User: The target is a YmaF family protein from Eubacteriales.

Target sequence: MVNHYHFYKFNSLTGEKHSHRLTGYTEYMFGIGLFHFHVYFGTTSFNGHYHIYSGITGLPIKTAHGHKHKIAGRLNMANSHCHYYENYTHENIECTGGKILKRVLS

Starting antibody Fv: VH: QVQLVQSGAEVKKPGSSVKVSCKASGGNFRYWLIHWVRQAPGQGLEWMGIIIPLNGEAYYNQRFKGRVTITADESTSTAYMELSSLRSEDTAVYYCARLPNYIGSEYEGDVWGQGTLVTVSS VL: DIVMTQTPLSLSVTPGQPASISCRSSQSLLDDDGTNQVHWYLQKPGQSPQLLIYEASNRASGVPDRFSGSGSGTDFTLKISRVEAEDVGVYYCMQTESEQITFGQGTKLEIK

The predicted pose of the binder on its target:
């Protein structure tokens, strides 16, 4: 499996009558082949306040066009509460064979 | 400098359980995937399962039919493999390993423990 | 489970001569990205296994360039261009294409 990362975009589970959007890109894979995960972190959308989050994905889940990963955890405490989240990444975005990601960022 | 150090040899009776420990040093254990592999005397290698220490998720070789439990303790950088309902054919050297992998954008080679001999005899 | 079949199971080689070990899988090890999920290990006498080749053809760090891997799909080969005394041990292929990791039976390499 070629090294890669994933896009994610979803809302946290509703709590305290609201939710927050988690959007970002994971880090490159940790592991190899079917036995890998991704590290992710960020801040949520603002909804009167925001939360910081970090975590790792589950293992790959095959899809029709690649694979995705489960993302689940708890937003850090903010404004006297926290939210849980559970969703999936989009399909893998490949860092293809020597071609490109380091070059793009110059 | 990255090391995996395993607990010492054990002698067990059939029907009992064994728990082998595997302590990591010199690296960031929480971002590893730890495999367990065994080798019966004079035989080849057999994969037993894997754990992701950071979230505690473990995946097993189905041939063991639930006799294997793999766990990890991040606070001590230690992984554990427990094999229950021991049989004489479970006599083997048990290894823990981080197999070759990417760590984000970097590639890293394998790291193996020294092995733990478990002897199951009546 | 994917069955990994190595040939030969035993090999006796004069120092300086080449050696070749075959590994055949019961299913393709080529993943959706075009990467062969097969790896080669050496277990020297009295030691833990150590990686030689990952993903069919990439040498692990510190592995001499006399070791090479090739093949695709179901047929893979490990070659040693010039066998040295330190190369004795048992060679294993291992697949990571399925969720059930499996090894070949091993090939014992001895010096003649």
């Amino acid at each position: 499996m070629v090294n890669h990362y994933h896009f994610y975009k979803f809302n946290s589970l509703t709590g305290e009558k609201h939710s927050h959007r988690l959007t970002g890109y994971t880090e490159y894979m940790f592991g190899i082949g079917l036995f890998h995960f991704h590290v992710y972190f960020g801040t949520t959308s603002f909804n009167g306040h925001y939360h910081i989050y970090s975590g790792i994905t589950g293992l790959p889940i095959k899809t029709a066009h690649g694979h995705k990963h489960k993302i689940a955890g708890r937003l850090n405490m903010a404004n006297s509460h926290c939210h849980y989240y559970e969703n999936y990444t989009h399909e893998n975005i490949e860092c293809t064979g020597g071609k490109i990601l380091k070059r793009v960022l110059s | 400098q990255v090391q995996l150090v395993q607990s010492g040899a054990e002698v067990k009776k059939p029907g009992s359980s064994v728990k082998v420990s595997c302590k990591a040093s010199g690296g960031n254990f929480r971002y590893w995937l730890i495999h367990w592999v065994r080798q019966a005397p004079g035989q080849g290698l057999e994969w037993m399962g894997i754990i992701i220490p950071l979230n505690g998720e473990a995946y097993y070789n189905q041939r063991f039919k639930g006799r294997v439990t793999i766990t990890a303790d991040e606070s001590t950088s230690t992984a554990y493999m427990e094999l229950s309902s021991l049989r004489s054919e479970d006599t083997a050297v048990y290894y823990c390993a981080r197999l070759p992998n990417y760590i984000g954008s970097e590639y890293e080679g394998d790291v193996w423990g020294q092995g733990t001999l478990v002897t199951v005899s009546s | 489970d994917i069955v990994m079949t190595q040939t030969p199971l035993s090999l006796s080689v004069t120092p300086g001569q080449p050696a070749s070990i075959s590994c055949r899988s019961s299913q393709s090890l080529l993943d959706d990205d075009g990467t062969n999920q097969v790896h080669w290990y050496l277990q020297k006498p009295g030691q833990s296994p150590q990686l030689l080749i990952y993903e069919a053809s990439n040498r692990a760090s510190g592995v001499p360039d006399r070791f090479s891997g090739s093949g695709s799909g179901t047929d893979f080969t490990l070659k040693i261009s010039r066998v040295e005394a330190e190369d004795v041990g048992v060679y294993y292929c291992m697949q990571t294409e399925s969720e059930q990791i499996t090894f070949g039976q091993g090939t014992k390499l001895e010096i003649k």

All structures and binding effects here are computed, and none has been measured.

With each chain numbered sequentially, what does light-chain E to V at position 55 do?

Expert: Predicted binding is essentially unchanged, so the start remains the running best. E55 rests against target I32, whereas valine finds no lasting partner. Heavy-chain Y59 gains contact with target F35, which may offset the loss.

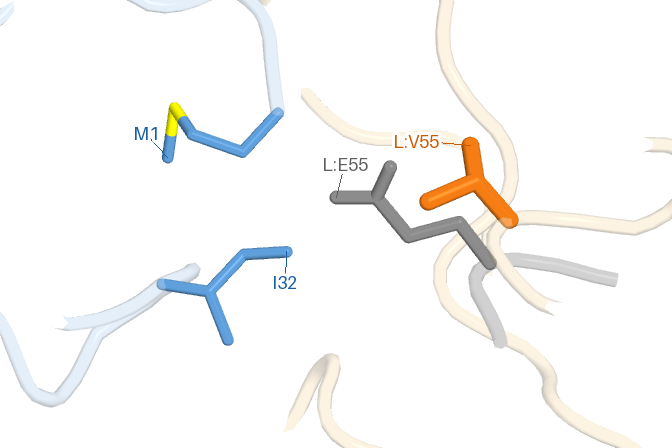
Light-chain E to V at position 55 near target M1 and I32, with the old side chain gray, the new one orange and target residues blue. Throughout, dashed lines are the polar contacts of just the one model drawn; the text counts only contacts that most of the models share.

User: What about heavy-chain I to K at position 50 and I to M at position 103, with light-chain E to M at position 97?

Expert: The calculation disfavors this variant. Heavy-chain I50 and I103 originally meet target F35 and F30, respectively, while light-chain E97 grazes target L34. The variant cannot be placed reliably, so its contacts are unknown. Burying a charge beside F35 could be costly, but that substitution is not isolated.

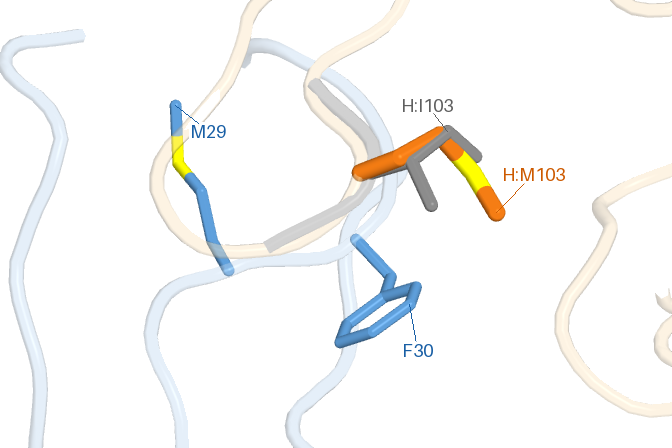
Heavy-chain I to M at position 103, with target M29 and F30.

User: And light-chain D to T at position 33?

Expert: This is predicted to strengthen binding greatly and becomes the running best. In CDR-L1, aspartate lies against target M1, V2 and E94, bringing two negative charges together. Threonine keeps those neighbors and hydrogen-bonds to the V2 backbone, so relieved repulsion and the new bond probably both help. Nearby, light-chain D32 gains a hydrogen bond to target H67.

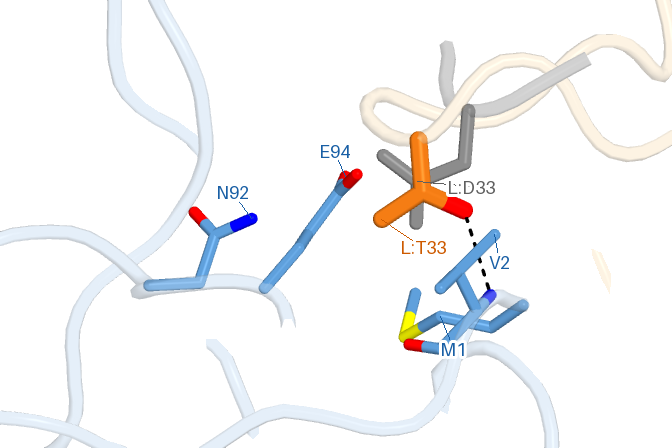
Light-chain D to T at position 33, with target M1, V2 and E94.

User: With T33 carried forward, how does light-chain D to S at position 32 fare?

Expert: It is predicted to bind more weakly. D32 touches target G66 and H67, with hydrogen bonds to H67 that include its backbone. Serine retains only the G66 contact, suggesting that it lacks the reach and acceptor atoms to hold H67.

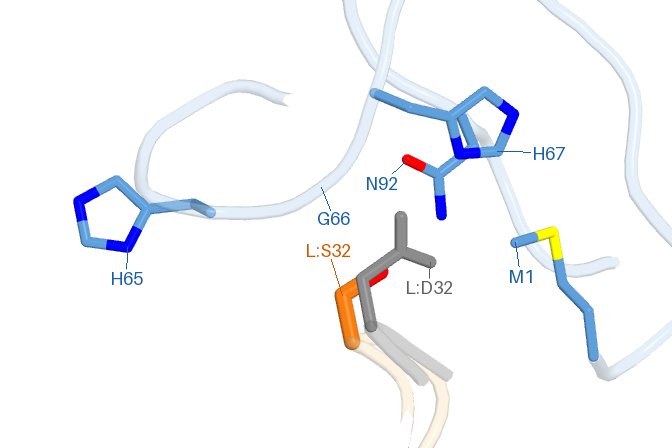
Light-chain D to S at position 32, with target G66 and H67.

User: What happens with light-chain T to M at position 35?

Expert: The predicted effect is neutral, and threonine stays. Methionine reaches target V2 as well as the existing partner, M1, but the extra contact brings no evident benefit.

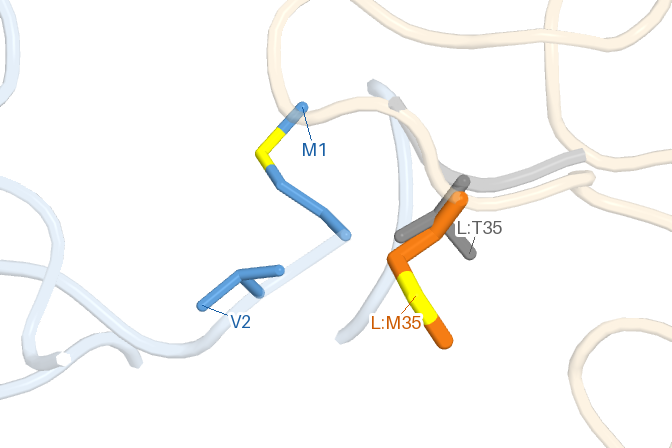
Light-chain T to M at position 35, with target M1 and V2.

User: And light-chain E to L at position 55?

Expert: Leucine is predicted to destabilize the complex. In the running best, E55 in CDR-L2 touches target I32 and hydrogen-bonds to the M1 backbone. Leucine preserves the contact but cannot form the bond. That bond is absent from the starting model, which may explain why valine is tolerated there.

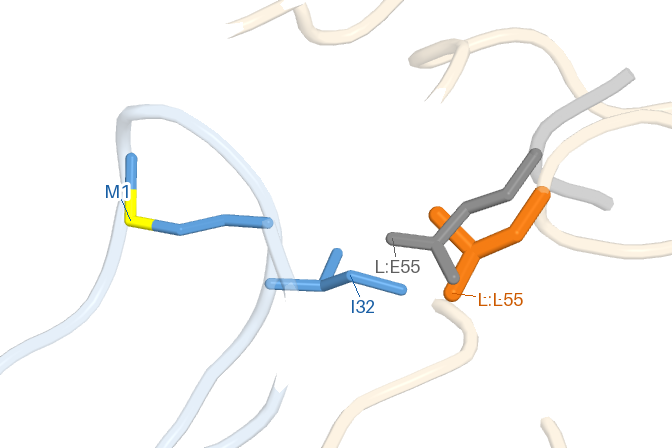
Light-chain E to L at position 55, with target M1 and I32.

User: How about heavy-chain Y to F at position 31 and I to T at position 103, plus light-chain D to S at position 31?

Expert: The calculation shows no clear preference, so the running best stands. Both new heavy-chain residues still meet target F30, and F31 keeps target V39. Light-chain S31 loses aspartate's hydrogen bond to target M1, and light-chain T33 lets go of target V2. Heavy-chain Y102 gains contacts with target V2 and I32, possibly compensating.

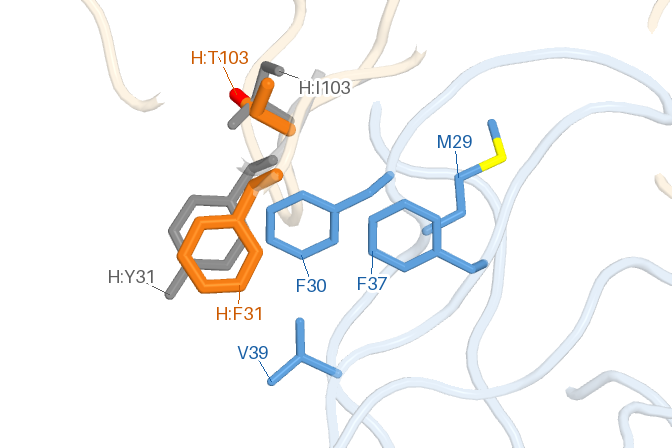
Heavy-chain Y to F at position 31 and I to T at position 103, with target F30 and V39.

User: What of heavy-chain G to A at position 104, with light-chain D to E at position 31 and T to Y at position 33?

Expert: The predicted effect is negative. Alanine preserves glycine's backbone hydrogen bonds and adds contact with target F30. However, the light-chain substitutions lose the bonds to the target M1 and V2 backbones, and light-chain D32 loses one to target H67. Larger side chains may fit this part of CDR-L1 poorly, though their individual effects are unresolved.

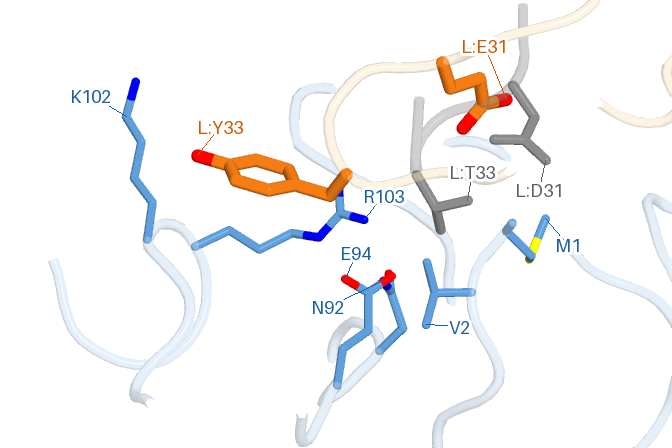
Light-chain T to Y at position 33 and D to E at position 31, with target M1, V2 and E94.

User: And heavy-chain N to D at position 55 and P to F at position 100, with light-chain D to S at position 31?

Expert: This variant is predicted to bind far more weakly. Heavy-chain D55 largely loses asparagine's contact with target I56, F100 presses against target I32 where proline only brushes it, and light-chain S31 releases target M1. The same serine appears in an earlier neutral variant, so suspicion falls on the added charge or a reshaped CDR-H3, but the contacts do not explain the size of the drop.

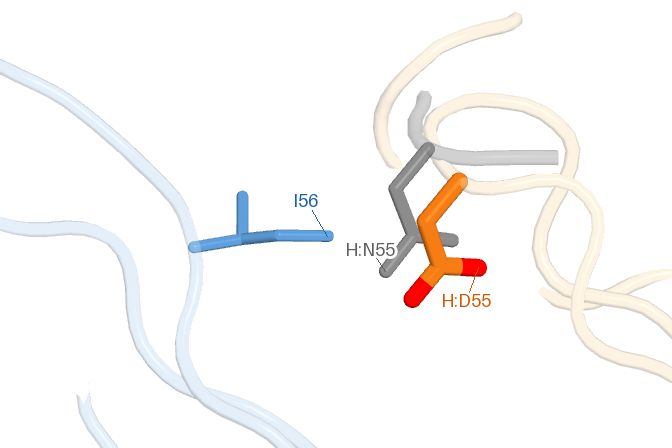
Heavy-chain N to D at position 55, with target I56.

User: What does heavy-chain I to P at position 103 do?

Expert: Proline is favored by the calculation and joins the running best. It gives up isoleucine's contact with target F30 and only skims M1 and N3, while heavy-chain G104 loses its backbone bonds to target N3 and M29. In exchange, heavy-chain Y59 meets target F35, heavy-chain L99 meets target I32, and light-chain Q37 hydrogen-bonds to the target G33 backbone. The benefit may therefore be indirect, through a shift in how CDR-H3 sits.

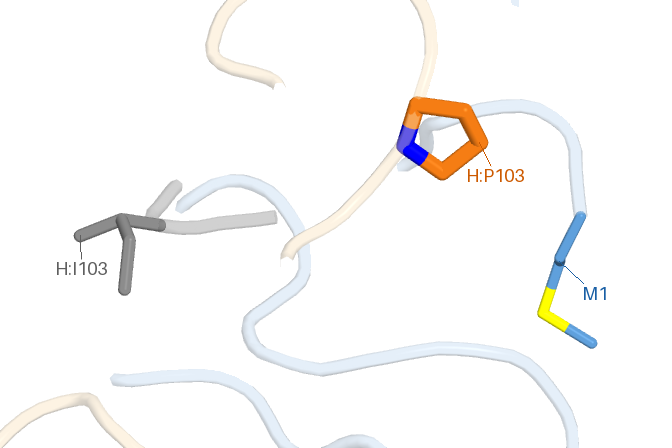
Heavy-chain I to P at position 103 near target M1, with the old binder superimposed on the new pose.

User: How about light-chain Q to M at position 37, S to M at position 98 and I to W at position 101?

Expert: Together they are predicted to destabilize the complex severely. M37 loses glutamine's bond to target G33, and M98 has only glancing contact with target L34. W101 still meets target F35, but heavy-chain W47 loses that residue, and heavy-chain L33 loses target F37. The missing bond and crowding around F35 are both plausible causes.

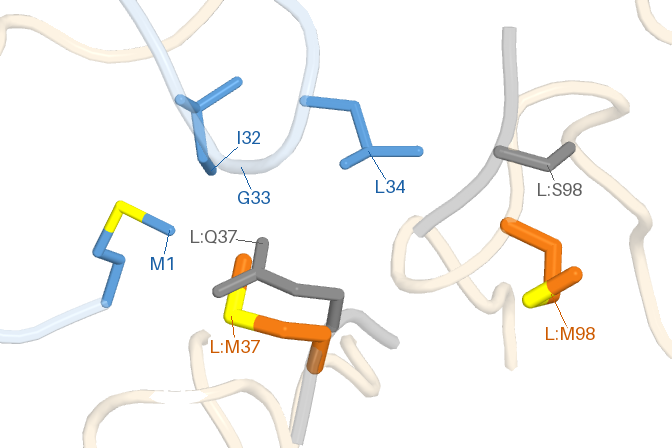
Light-chain Q to M at position 37 and S to M at position 98, with target G33 and L34.

User: And heavy-chain N to Q at position 101?

Expert: Predicted binding holds about level, so asparagine stays. Glutamine touches target G31 without asparagine's hydrogen bond to its backbone. Heavy-chain G104 regains its bonds to target N3 and M29, so the gains and losses may cancel.

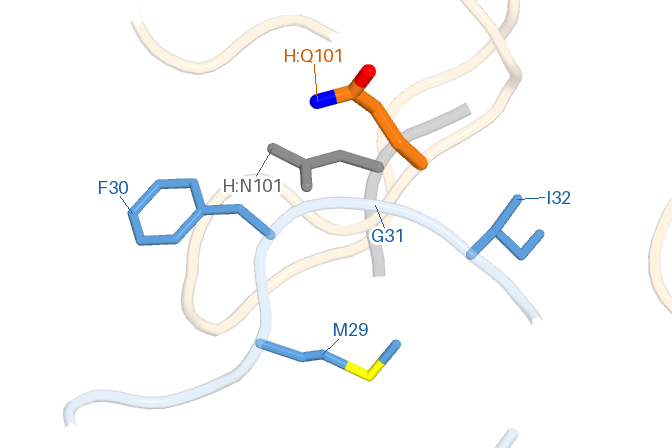
Heavy-chain N to Q at position 101, with target M29 and G31.

User: What about heavy-chain I to A at position 52, L to I at position 54 and P to I at position 103?

Expert: This combination is predicted to bind more tightly and becomes the running best. In CDR-H2, the smaller A52 still touches target F37, while I54 keeps target I56 and adds F30. The restored I103 lightly contacts target M29 and F30, and heavy-chain G104 recovers its backbone bond to M29. CDR-H2 may fit the hydrophobic patch better, but no single substitution can take the credit.

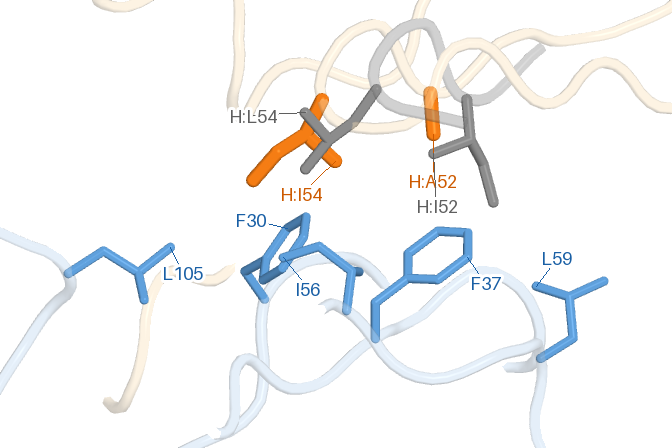
Heavy-chain L to I at position 54 and I to A at position 52, with target F30, F37 and I56.

User: And heavy-chain A to I at position 52, P to I at position 100 and G to D at position 109?

Expert: These are predicted to weaken binding. I52 adds target L59 to its F37 contact, I100 meets target I32 as proline does, and neither residue at position 109 holds the target. Meanwhile, heavy-chain I54 loses target F30, heavy-chain L99 loses I32, and light-chain Q37 loses its bond to target G33. The added bulk may displace useful neighbors.

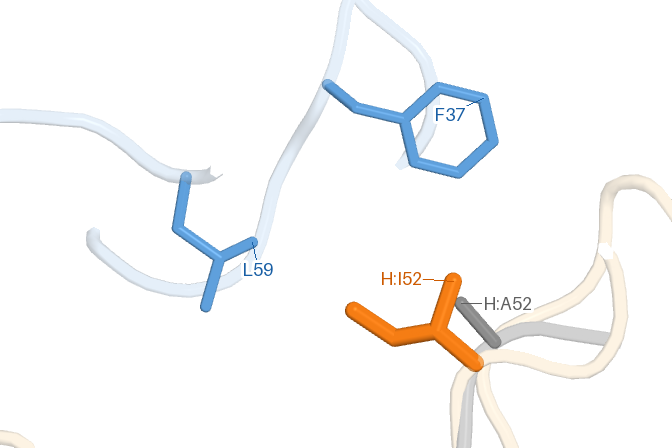
Heavy-chain A to I at position 52, with target F37 and L59.

User: What does light-chain E to H at position 97 do?

Expert: It makes little predicted difference and is not kept. Glutamate in CDR-L3 forms a salt bridge with target K62, whereas histidine merely grazes target L34. The bridge apparently contributes little overall, perhaps because water competes for both charges.

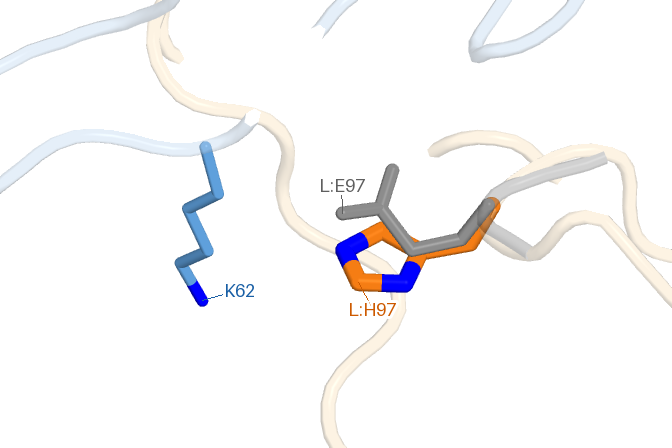
Light-chain E to H at position 97, with target K62.

User: Which design is best overall, and what does this target want from a binder?

Expert: The best carries light-chain D to T at position 33, with heavy-chain I to A at position 52 and L to I at position 54. It is predicted to bind far more tightly than the start, with a confidently modelled interface.

Its sequence: VH: QVQLVQSGAEVKKPGSSVKVSCKASGGNFRYWLIHWVRQAPGQGLEWMGIIAPINGEAYYNQRFKGRVTITADESTSTAYMELSSLRSEDTAVYYCARLPNYIGSEYEGDVWGQGTLVTVSS VL: DIVMTQTPLSLSVTPGQPASISCRSSQSLLDDTGTNQVHWYLQKPGQSPQLLIYEASNRASGVPDRFSGSGSGTDFTLKISRVEAEDVGVYYCMQTESEQITFGQGTKLEIK

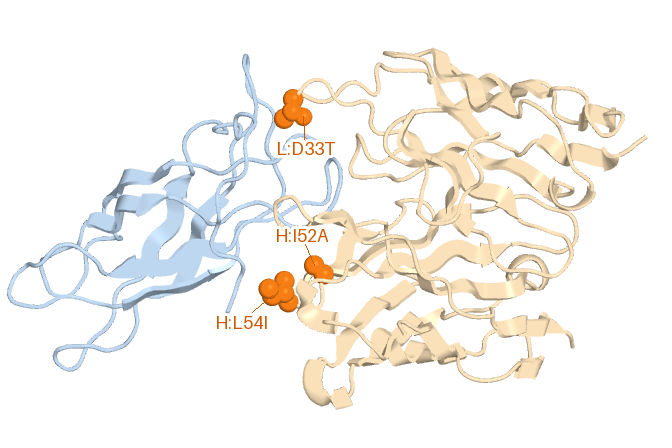
The whole final complex, with the target pale blue, the binder pale orange and side chains that differ from the start as orange spheres.

The predictions favor closely fitted hydrophobic side chains over target F30, F35, F37 and I56, supplied by heavy-chain Y31, L33, I50, A52, I54 and Y59 and light-chain I101. In CDR-H3, heavy-chain L99, P100 and Y102 cover target I32, while N101, Y102 and G104 hydrogen-bond to the target backbone at G31 and M29.

Elsewhere on the light chain, they favor polar partners for the target's loops: D32 for target H67, Q37 for target G33 and E55 for target M1. The clearest preference is for a small, uncharged hydrogen-bonding residue, threonine, at light-chain position 33.

They argue against negative charge beside target E94 and against removing the hydrogen bonds of light-chain D32 or E55. Less certainly, since the evidence comes from combined substitutions, they disfavor charge beside target F35 and extra bulk at heavy-chain position 100 or light-chain positions 33 and 101.